Mutating a nanobody against a bacterial YhcG N-terminal domain-containing protein

The target is a bacterial YhcG N-terminal domain-containing protein, and the sequence used here may be just one domain of it. The binder, a nanobody of 118 residues, meets it at a largely helical site where aromatic and aliphatic side chains lie alongside lysines and polar amides.

Target sequence: MEIAHISQEYIQAVKDIKSAILKSRYAAAKQANKELLKLYYSVGGYVSAHSRDGYWGSNAIESIAKGLQQELPGLRGFSARNIKNMRMFYEQWSP

Starting nanobody sequence: QVQLQESGGGLVQAGGSLRLSCAGSGRTSSIVLMAWFRQAPGKEREFVSSIIVESGDTVYRDSVKGRFTIARDNAANAVYLQMNSLKPEDTAVYYCAAARLENMETYWGQGTQVTVSS

Predicted structure:
């Protein structure tokens, strides 16, 4: 047995609740992106300060990325390449 | 690939106003930050203002606060810079910039000249 239709009264309720759900999901995604941007900028600044003038060895960022994966299994977005991009972003966008 | 195109630059008297526009095209869905930078002859490029795409939060260089306003049109992936009370020291090539979250790369426009005469 299958529900074949929704009454006219419930159709509007479904539309209203769907709209609220999508609005909330969008707002949460926007906030998450804002926090990631802040984090990437901060990581970029930290890496910039420590890697300038050769204080860190040439493999430091690779080692950090590996260590982060070990400490936070399943971590996304913190490959050595992305950490280097975060450094460049900080250096370009900071005053 | 993101392509940025500035417009609205020109010559204006001190105390005057200009409105710069920047339109983005290409792979714009992951742009999280848009900004204006400027570069005067013989000087390094400097930050002017930025806006976080989805939240609308803005940041301004201290020397332009209260005179410049950055705003965004979500539908057009466009950013604007309203420049009021212009001073000769605002003379520069103004560059639009955008950053994508997924790779944290910055994309730059070609620039538009703003000249403020005293």
């Amino acid at each position: 047995m299958e529900i074949a239709h929704i009454s006219q009264e419930y159709i509007q309720a479904v539309k209203d609740i769907k709209s609220a759900i999508l609005k909330s999901r969008y707002a949460a995604a926007k906030q998450a992106n804002k926090e990631l941007l802040k984090l990437y900028y901060s990581v970029g600044g930290y890496v910039s300060a420590h890697s300038r003038d050769g204080y860190w060895g040439s493999n430091a960022i690779e080692s950090i990325a590996k260590g982060l994966q070990q400490e936070l299994p399943g971590l996304r977005g913190f490959s050595a390449r992305n950490i280097k991009n975060m450094r460049m972003f900080y250096e370009q966008w900071s005053p | 690939q993101v392509q940025l195109q500035e417009s609205g630059g020109g010559l204006v008297q001190a105390g005057g106003s200009l409105r710069l526009s920047c339109a983005g095209s290409g792979r714009t869905s992951s742009i999280v930050l848009m900004a204006w930078f400027r570069q005067a002859p013989g000087k390094e490029r400097e930050f002017v203002s930025s806006i976080i795409v989805e939240s609308g939060d803005t940041v301004y260089r201290d020397s332009v606060k209260g005179r410049f306003t950055i705003a965004r049109d979500n539908a057009a992936n466009a950013v604007y810079l309203q420049m009021n009370s212009l001073k000769p020291e605002d003379t520069a090539v103004y560059y639009c910039a955008a950053a994508r979250l997924e790779n944290m790369e910055t994309y730059w426009g070609q620039g538009t000249q703003v000249t403020v005469s005293s």

Numbering runs sequentially along each chain and follows no antibody scheme. All structures are computed, and each effect reported is a judgement of a predicted interface rather than a measurement.

In the starting design, binder residues Leu33, Ala35, Phe37, Ala97, Ala99 and Thr106 gather around the target's Trp93. From CDR3, Leu101 and Met104 lie against target Tyr40, while CDR2 reaches target Lys30 and Lys34. Each trial mutates the best design so far, and its mutations are carried forward only if they improve on it.

The model estimates that the first mutation, M104W, diminishes binding. Met104 in CDR3 rests against target Tyr40, Asn85 and Phe89, whereas the tryptophan variant cannot be placed with confidence. A flexible methionine can presumably adapt to these neighbours in a way that a broad, rigid indole cannot.

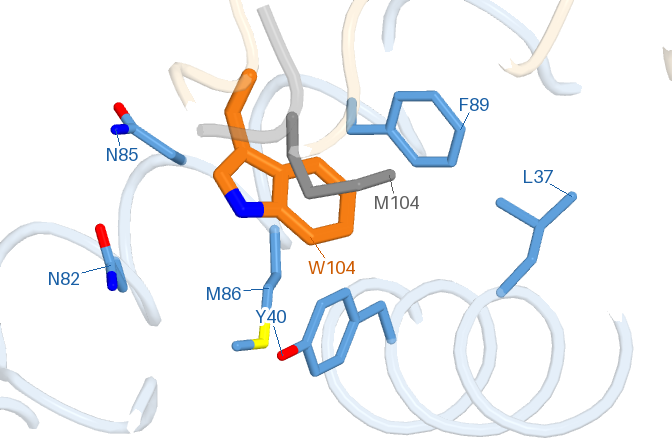
M104W is shown near target Tyr40, Asn85 and Phe89, with the old side chain in gray, the new one in orange and target residues in blue. Dashes in these pictures mark polar contacts in a single prediction; a bond that most other predictions lack is treated as absent in the text.

If the binder undergoes L33W, its complex with the target is predicted to form less readily. Leu33 in CDR1 contacts target Phe89 and Trp93, and with tryptophan there the model finds no reliable arrangement. There is probably too little room beside these rings for another large aromatic group.

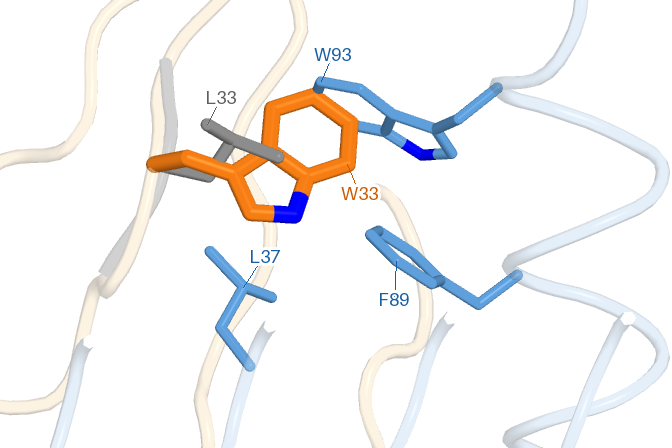
L33W is laid onto the earlier design's pose, beside target Leu37, Phe89 and Trp93.

With L101V in place, the modelled binder appears to underperform the starting design. Leu101 in CDR3 lies against target Asn33, Leu36 and Tyr40, but the variant's position is uncertain. Valine is shorter and branches at the beta carbon, next to the backbone, so it may fail to reach the same surface.

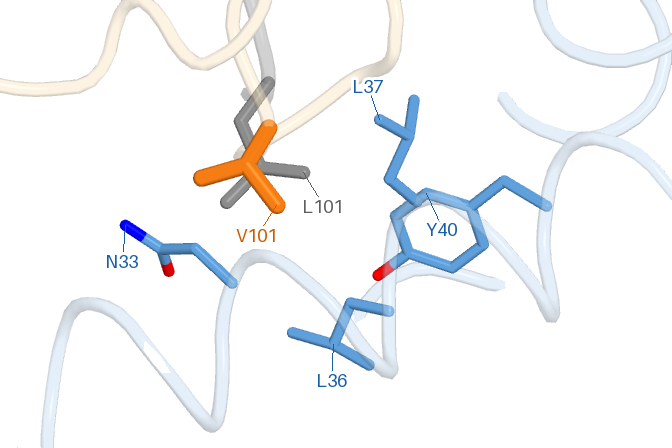
L101V is shown with target Asn33, Leu36, Leu37 and Tyr40.

The L101Y variant is examined next, and the predicted result is a loss of binding. The leucine's contacts with target Asn33, Leu36 and Tyr40 give way to a poorly defined complex. Tyrosine has ample reach, which suggests that the shape of the side chain matters here too.

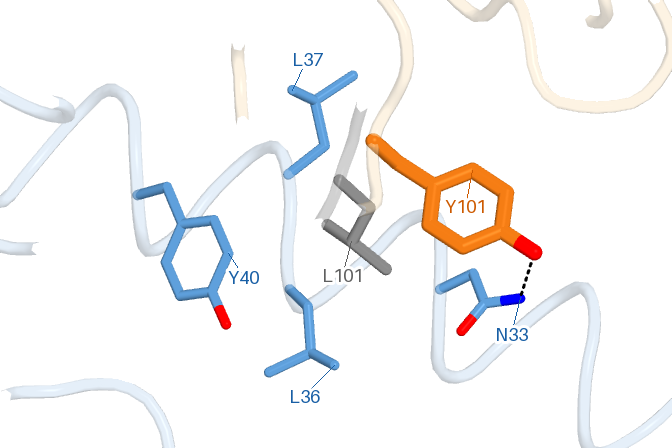
L101Y is drawn beside target Asn33, Leu36, Leu37 and Tyr40.

According to the model, A35I/A97V/E102S probably impairs recognition of the target severely. Ala35 in CDR1 and Ala97 in CDR3 both touch target Trp93, while Glu102 in CDR3 only grazes target Asn82. The variant yields no trustworthy complex. Branched side chains could crowd the tryptophan, although this trial cannot separate the three mutations.

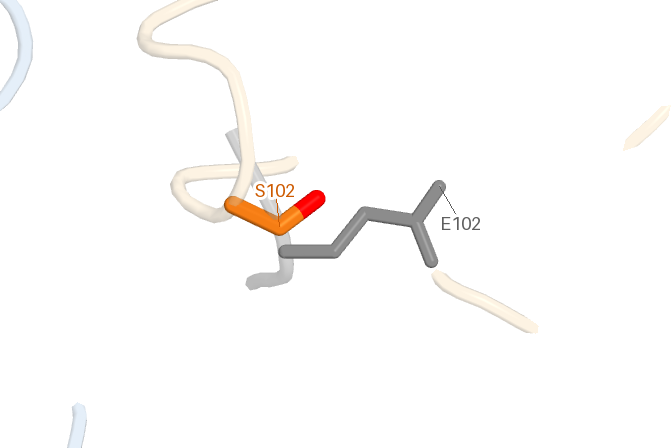
E102S is laid onto the earlier design's pose, with no target residue near enough to draw.

The model estimates that E54S leaves binding about the same. Glu54 in CDR2 rests on target Lys30, makes a backbone hydrogen bond with it, and also hydrogen bonds to target Asn33. Serine keeps the Lys30 interactions and gives up the bond to Asn33, which therefore seems dispensable. The starting design remains the best design so far.

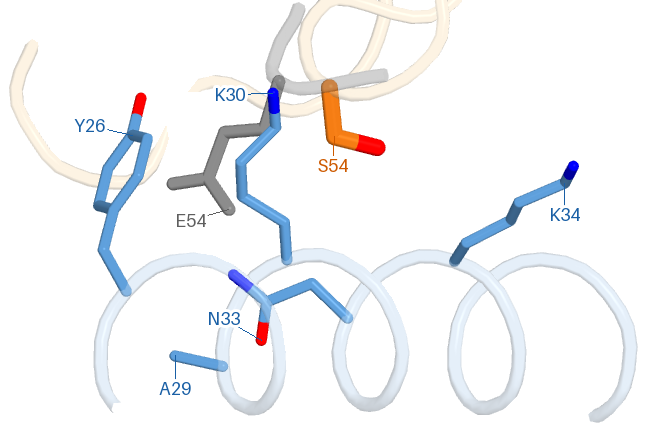
E54S is shown near target Lys30, Asn33 and Lys34.

If the binder undergoes S30G/V32A/S55D, the complex is expected to form more readily. In CDR1, position 30 has no steady target contact before or after, and position 32 loses a marginal one with target Leu37. In CDR2, Ser55 hardly reaches target Lys34, whereas Asp55 lies against it and forms a salt bridge. Binder Leu101 also gains contact with target Leu37. Pairing a carboxylate with the positive lysine is a plausible source of the gain, but no mutation is tested alone. All three are carried forward.

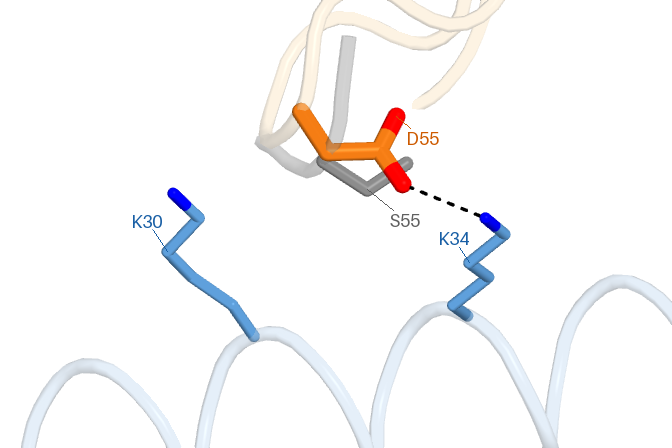
S55D is shown with target Lys30 and Lys34.

With I52M in place, the binder is predicted to outbind the best design so far. In that design, Ile52 in CDR2 merely brushes target Lys34, while methionine settles against both Lys34 and Leu37. Its longer, unbranched chain probably reaches the leucine and the hydrocarbon stem of the lysine more easily. The mutation is kept.

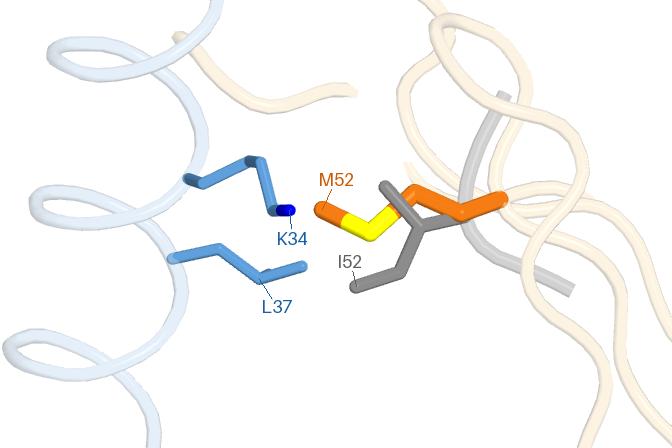
I52M is shown with target Lys34 and Leu37.

L101Y is examined again in this updated design, and the computed result is a loss of binding. Binder Leu101 spans target Asn33, Leu36, Leu37 and Tyr40, of which tyrosine retains only Asn33. A hydrogen bond gained between binder Thr106 and target Gln92 apparently does not make up for the lost hydrophobic packing.

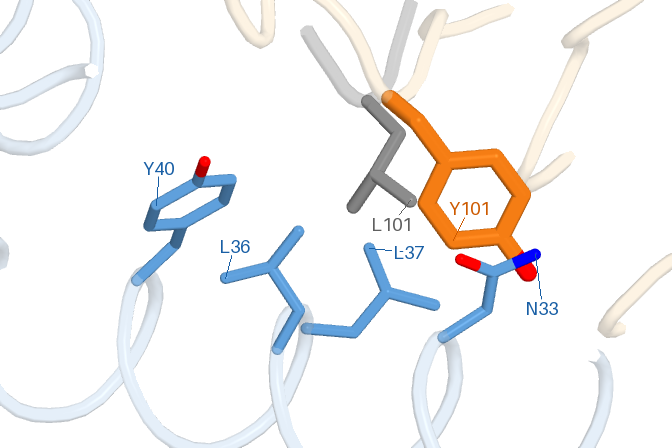
L101Y is shown among target Asn33, Leu36, Leu37 and Tyr40.

In the model, S50G/D55E/D57N probably impairs recognition to a large degree. Of these CDR2 residues, Asp55 forms the salt bridge with target Lys34, while Ser50 and Asp57 lightly touch target Trp93 and Lys34 respectively. The variant has no dependable placement. Loosening the backbone, lengthening one acid and neutralising another could each contribute, and their shares are unknown.

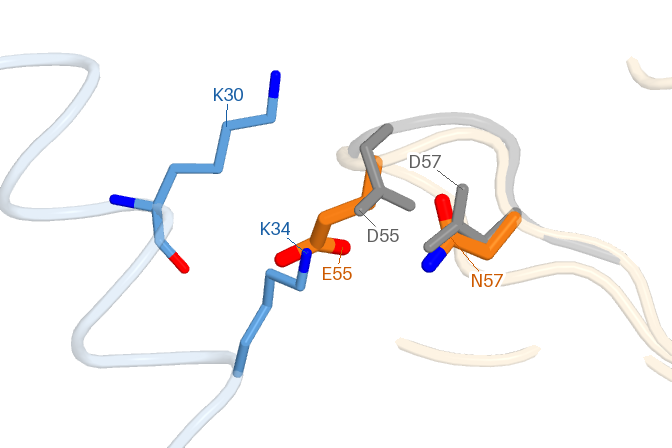
D55E and D57N are laid onto the earlier design's pose, near target Lys30 and Lys34.

The model estimates that A99P boosts binding. Proline at this CDR3 position contacts target Phe89 and Trp93, just as alanine does. Elsewhere, binder Ala32 gains contact with target Asn33 and Leu37, and framework Phe47 with target Trp93. Binder Glu54 loses its hydrogen bond to target Asn33, and binder Thr106 its packing against Trp93. Proline may stiffen the loop while offering the aromatic rings more nonpolar surface, and it is carried forward.

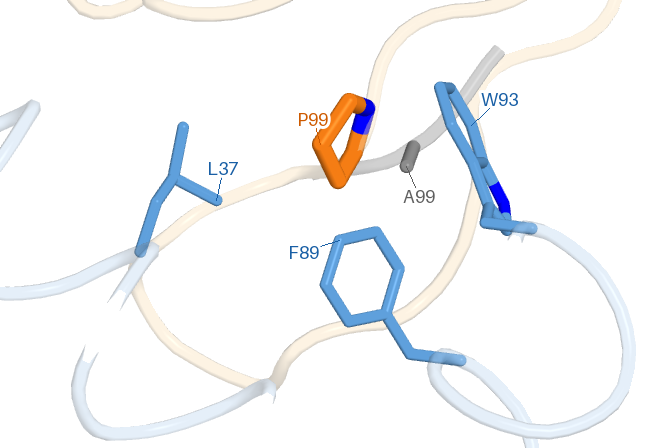
A99P is shown with target Leu37, Phe89 and Trp93.

If the binder undergoes G30A, the complex is predicted to form about as readily. Glycine and alanine at this CDR1 position both skim target Asn33, so the added methyl group seems to matter little at the edge of the interface. Gly30 stays.

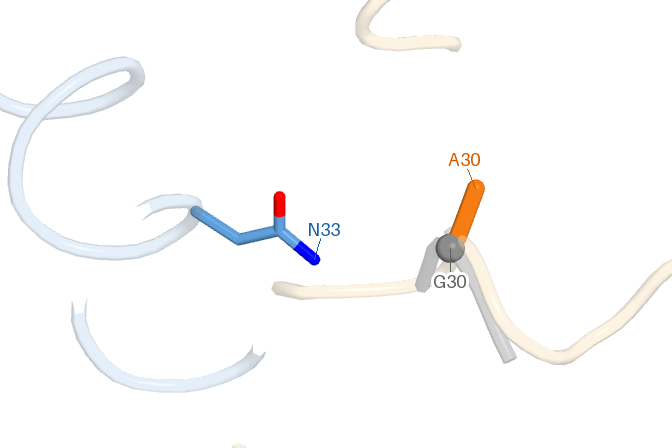
G30A is shown beside target Asn33.

With A97V in place, the modelled binder appears to fall far short of the best design so far. Valine in CDR3 still touches target Trp93, as alanine does, but binder Ala32 loses target Leu37, and binder Glu54 no longer rests against target Gln31 and Lys34. These losses in other loops suggest that extra bulk against the tryptophan shifts the whole binder. The same mutation may have contributed to the result for A35I/A97V/E102S.

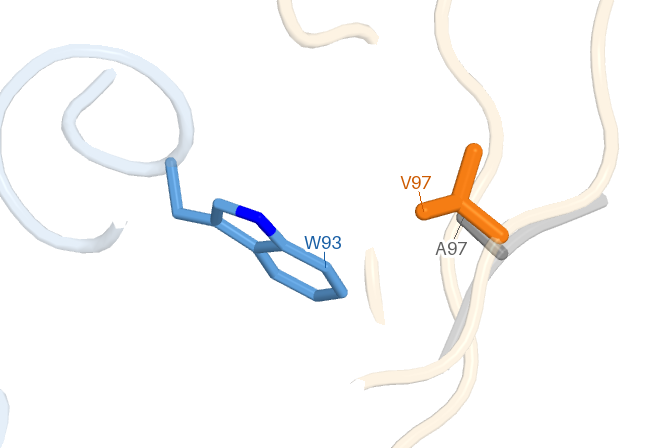
A97V is shown beside target Trp93.

For the L33V/D55R/L101S variant, the predicted result is a large loss of binding. Beforehand, binder Leu33 contacts target Leu37, Phe89 and Trp93, Asp55 pairs with target Lys34, and Leu101 covers target Asn33, Leu37 and Tyr40. Afterwards the model cannot settle on a complex. Arginine puts a positive charge near the lysine and serine removes hydrophobic surface, both plausible costs, but no single mutation can be blamed.

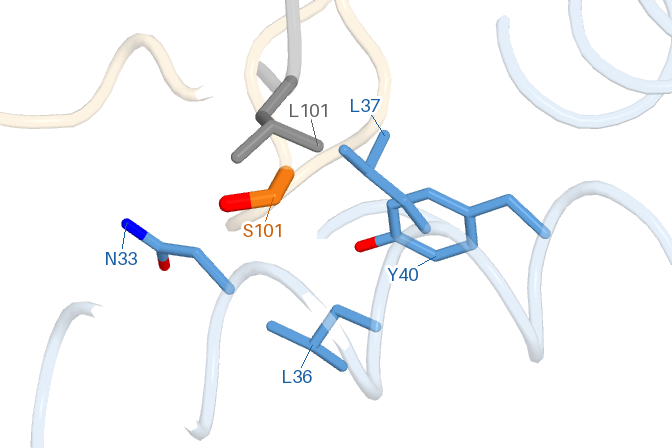
L101S is shown with target Asn33, Leu36, Leu37 and Tyr40.

According to the model, L33A probably enhances recognition of the target. Leucine at this CDR1 position lies against target Leu37, Phe89 and Trp93, whereas alanine only grazes Leu37 and Trp93. However, binder Ser50 now packs against target Trp93, and binder Pro99 against target Leu37. The smaller side chain may let its neighbours sit closer, so a residue that touches the target is not necessarily the best occupant of its position. Ala33 is retained.

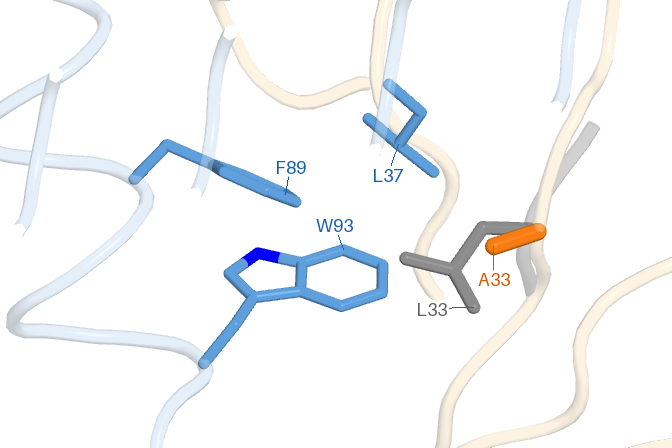
L33A is shown with target Leu37, Phe89 and Trp93.

The model estimates that L101I diminishes binding. Isoleucine keeps the leucine's contacts with target Leu37 and Tyr40 and exchanges Asn33 for Leu36. Target Trp93, meanwhile, loses its contact with binder Ala97 and its hydrogen bond with binder Thr106. Since the two side chains are isomers, beta branching is the likely difficulty, perhaps because it alters how CDR3 sits.

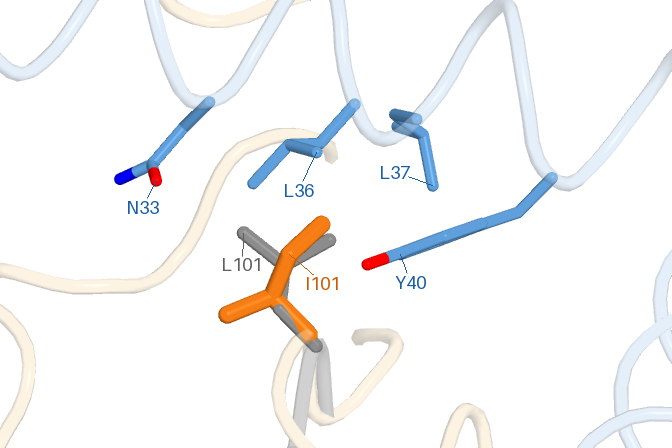
L101I is drawn with target Asn33, Leu36, Leu37 and Tyr40.

If the binder undergoes L101M, the complex is expected to form about as readily. Methionine preserves the leucine's contacts with target Asn33, Leu37 and Tyr40, and adds Leu36 without evident benefit. Like leucine, it is hydrophobic, non-aromatic and unbranched at the beta carbon, which may explain why it is tolerated. Leu101 stays.

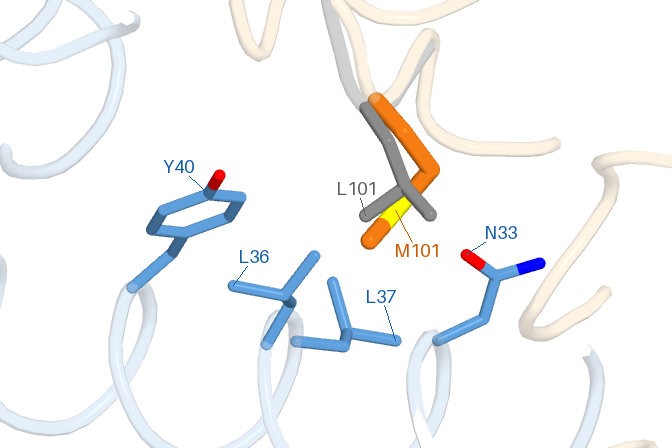
L101M is shown near target Asn33, Leu36, Leu37 and Tyr40.

The best design overall carries S30G/V32A/L33A/I52M/S55D/A99P. It is predicted to bind far better than the starting nanobody, and its interface is modelled with confidence.

Final nanobody sequence: QVQLQESGGGLVQAGGSLRLSCAGSGRTSGIAAMAWFRQAPGKEREFVSSIMVEDGDTVYRDSVKGRFTIARDNAANAVYLQMNSLKPEDTAVYYCAAPRLENMETYWGQGTQVTVSS

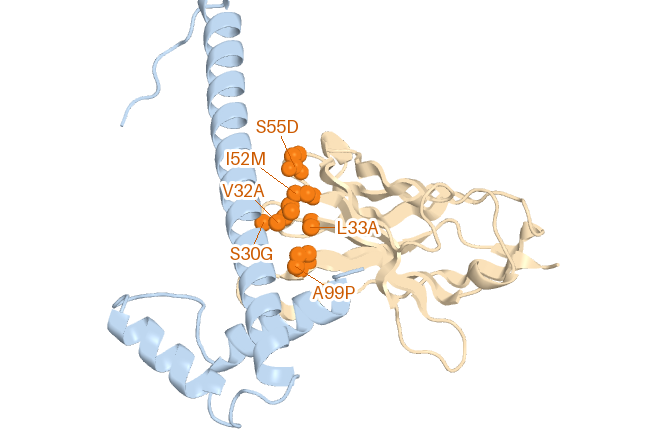
The final complex is shown with the target in pale blue, the binder in pale orange and the side chains that differ from the start as orange spheres.

The predictions favor a binder that surrounds target Phe89 and Trp93 with compact side chains: alanine at binder positions 33, 35 and 97, and proline at 99. Framework Phe37 and Phe47, CDR2 Ser50 and a hydrogen bond from Thr106 complete the setting of the tryptophan. Against target Leu37 and Tyr40, they favor flexible hydrophobic chains, with leucine or methionine at 101, methionine at 104, and a methionine at 52 that spans target Leu37 and Lys34.

Near target Lys34, the favored design is acidic, with salt bridges from binder Glu54 and Asp55, although serine is tolerated at 54 in the starting design. Its CDR3 also pairs Glu105 with target Arg81 and makes backbone hydrogen bonds to target Asn82 and Asn85, interactions that no trial isolates. The predictions disfavor tryptophan at binder positions 33 and 104, valine at 97, and tyrosine or beta-branched residues at 101. Less certainly, since the evidence comes from combined mutations, they also argue against removing or reversing the negative charge that faces target Lys34.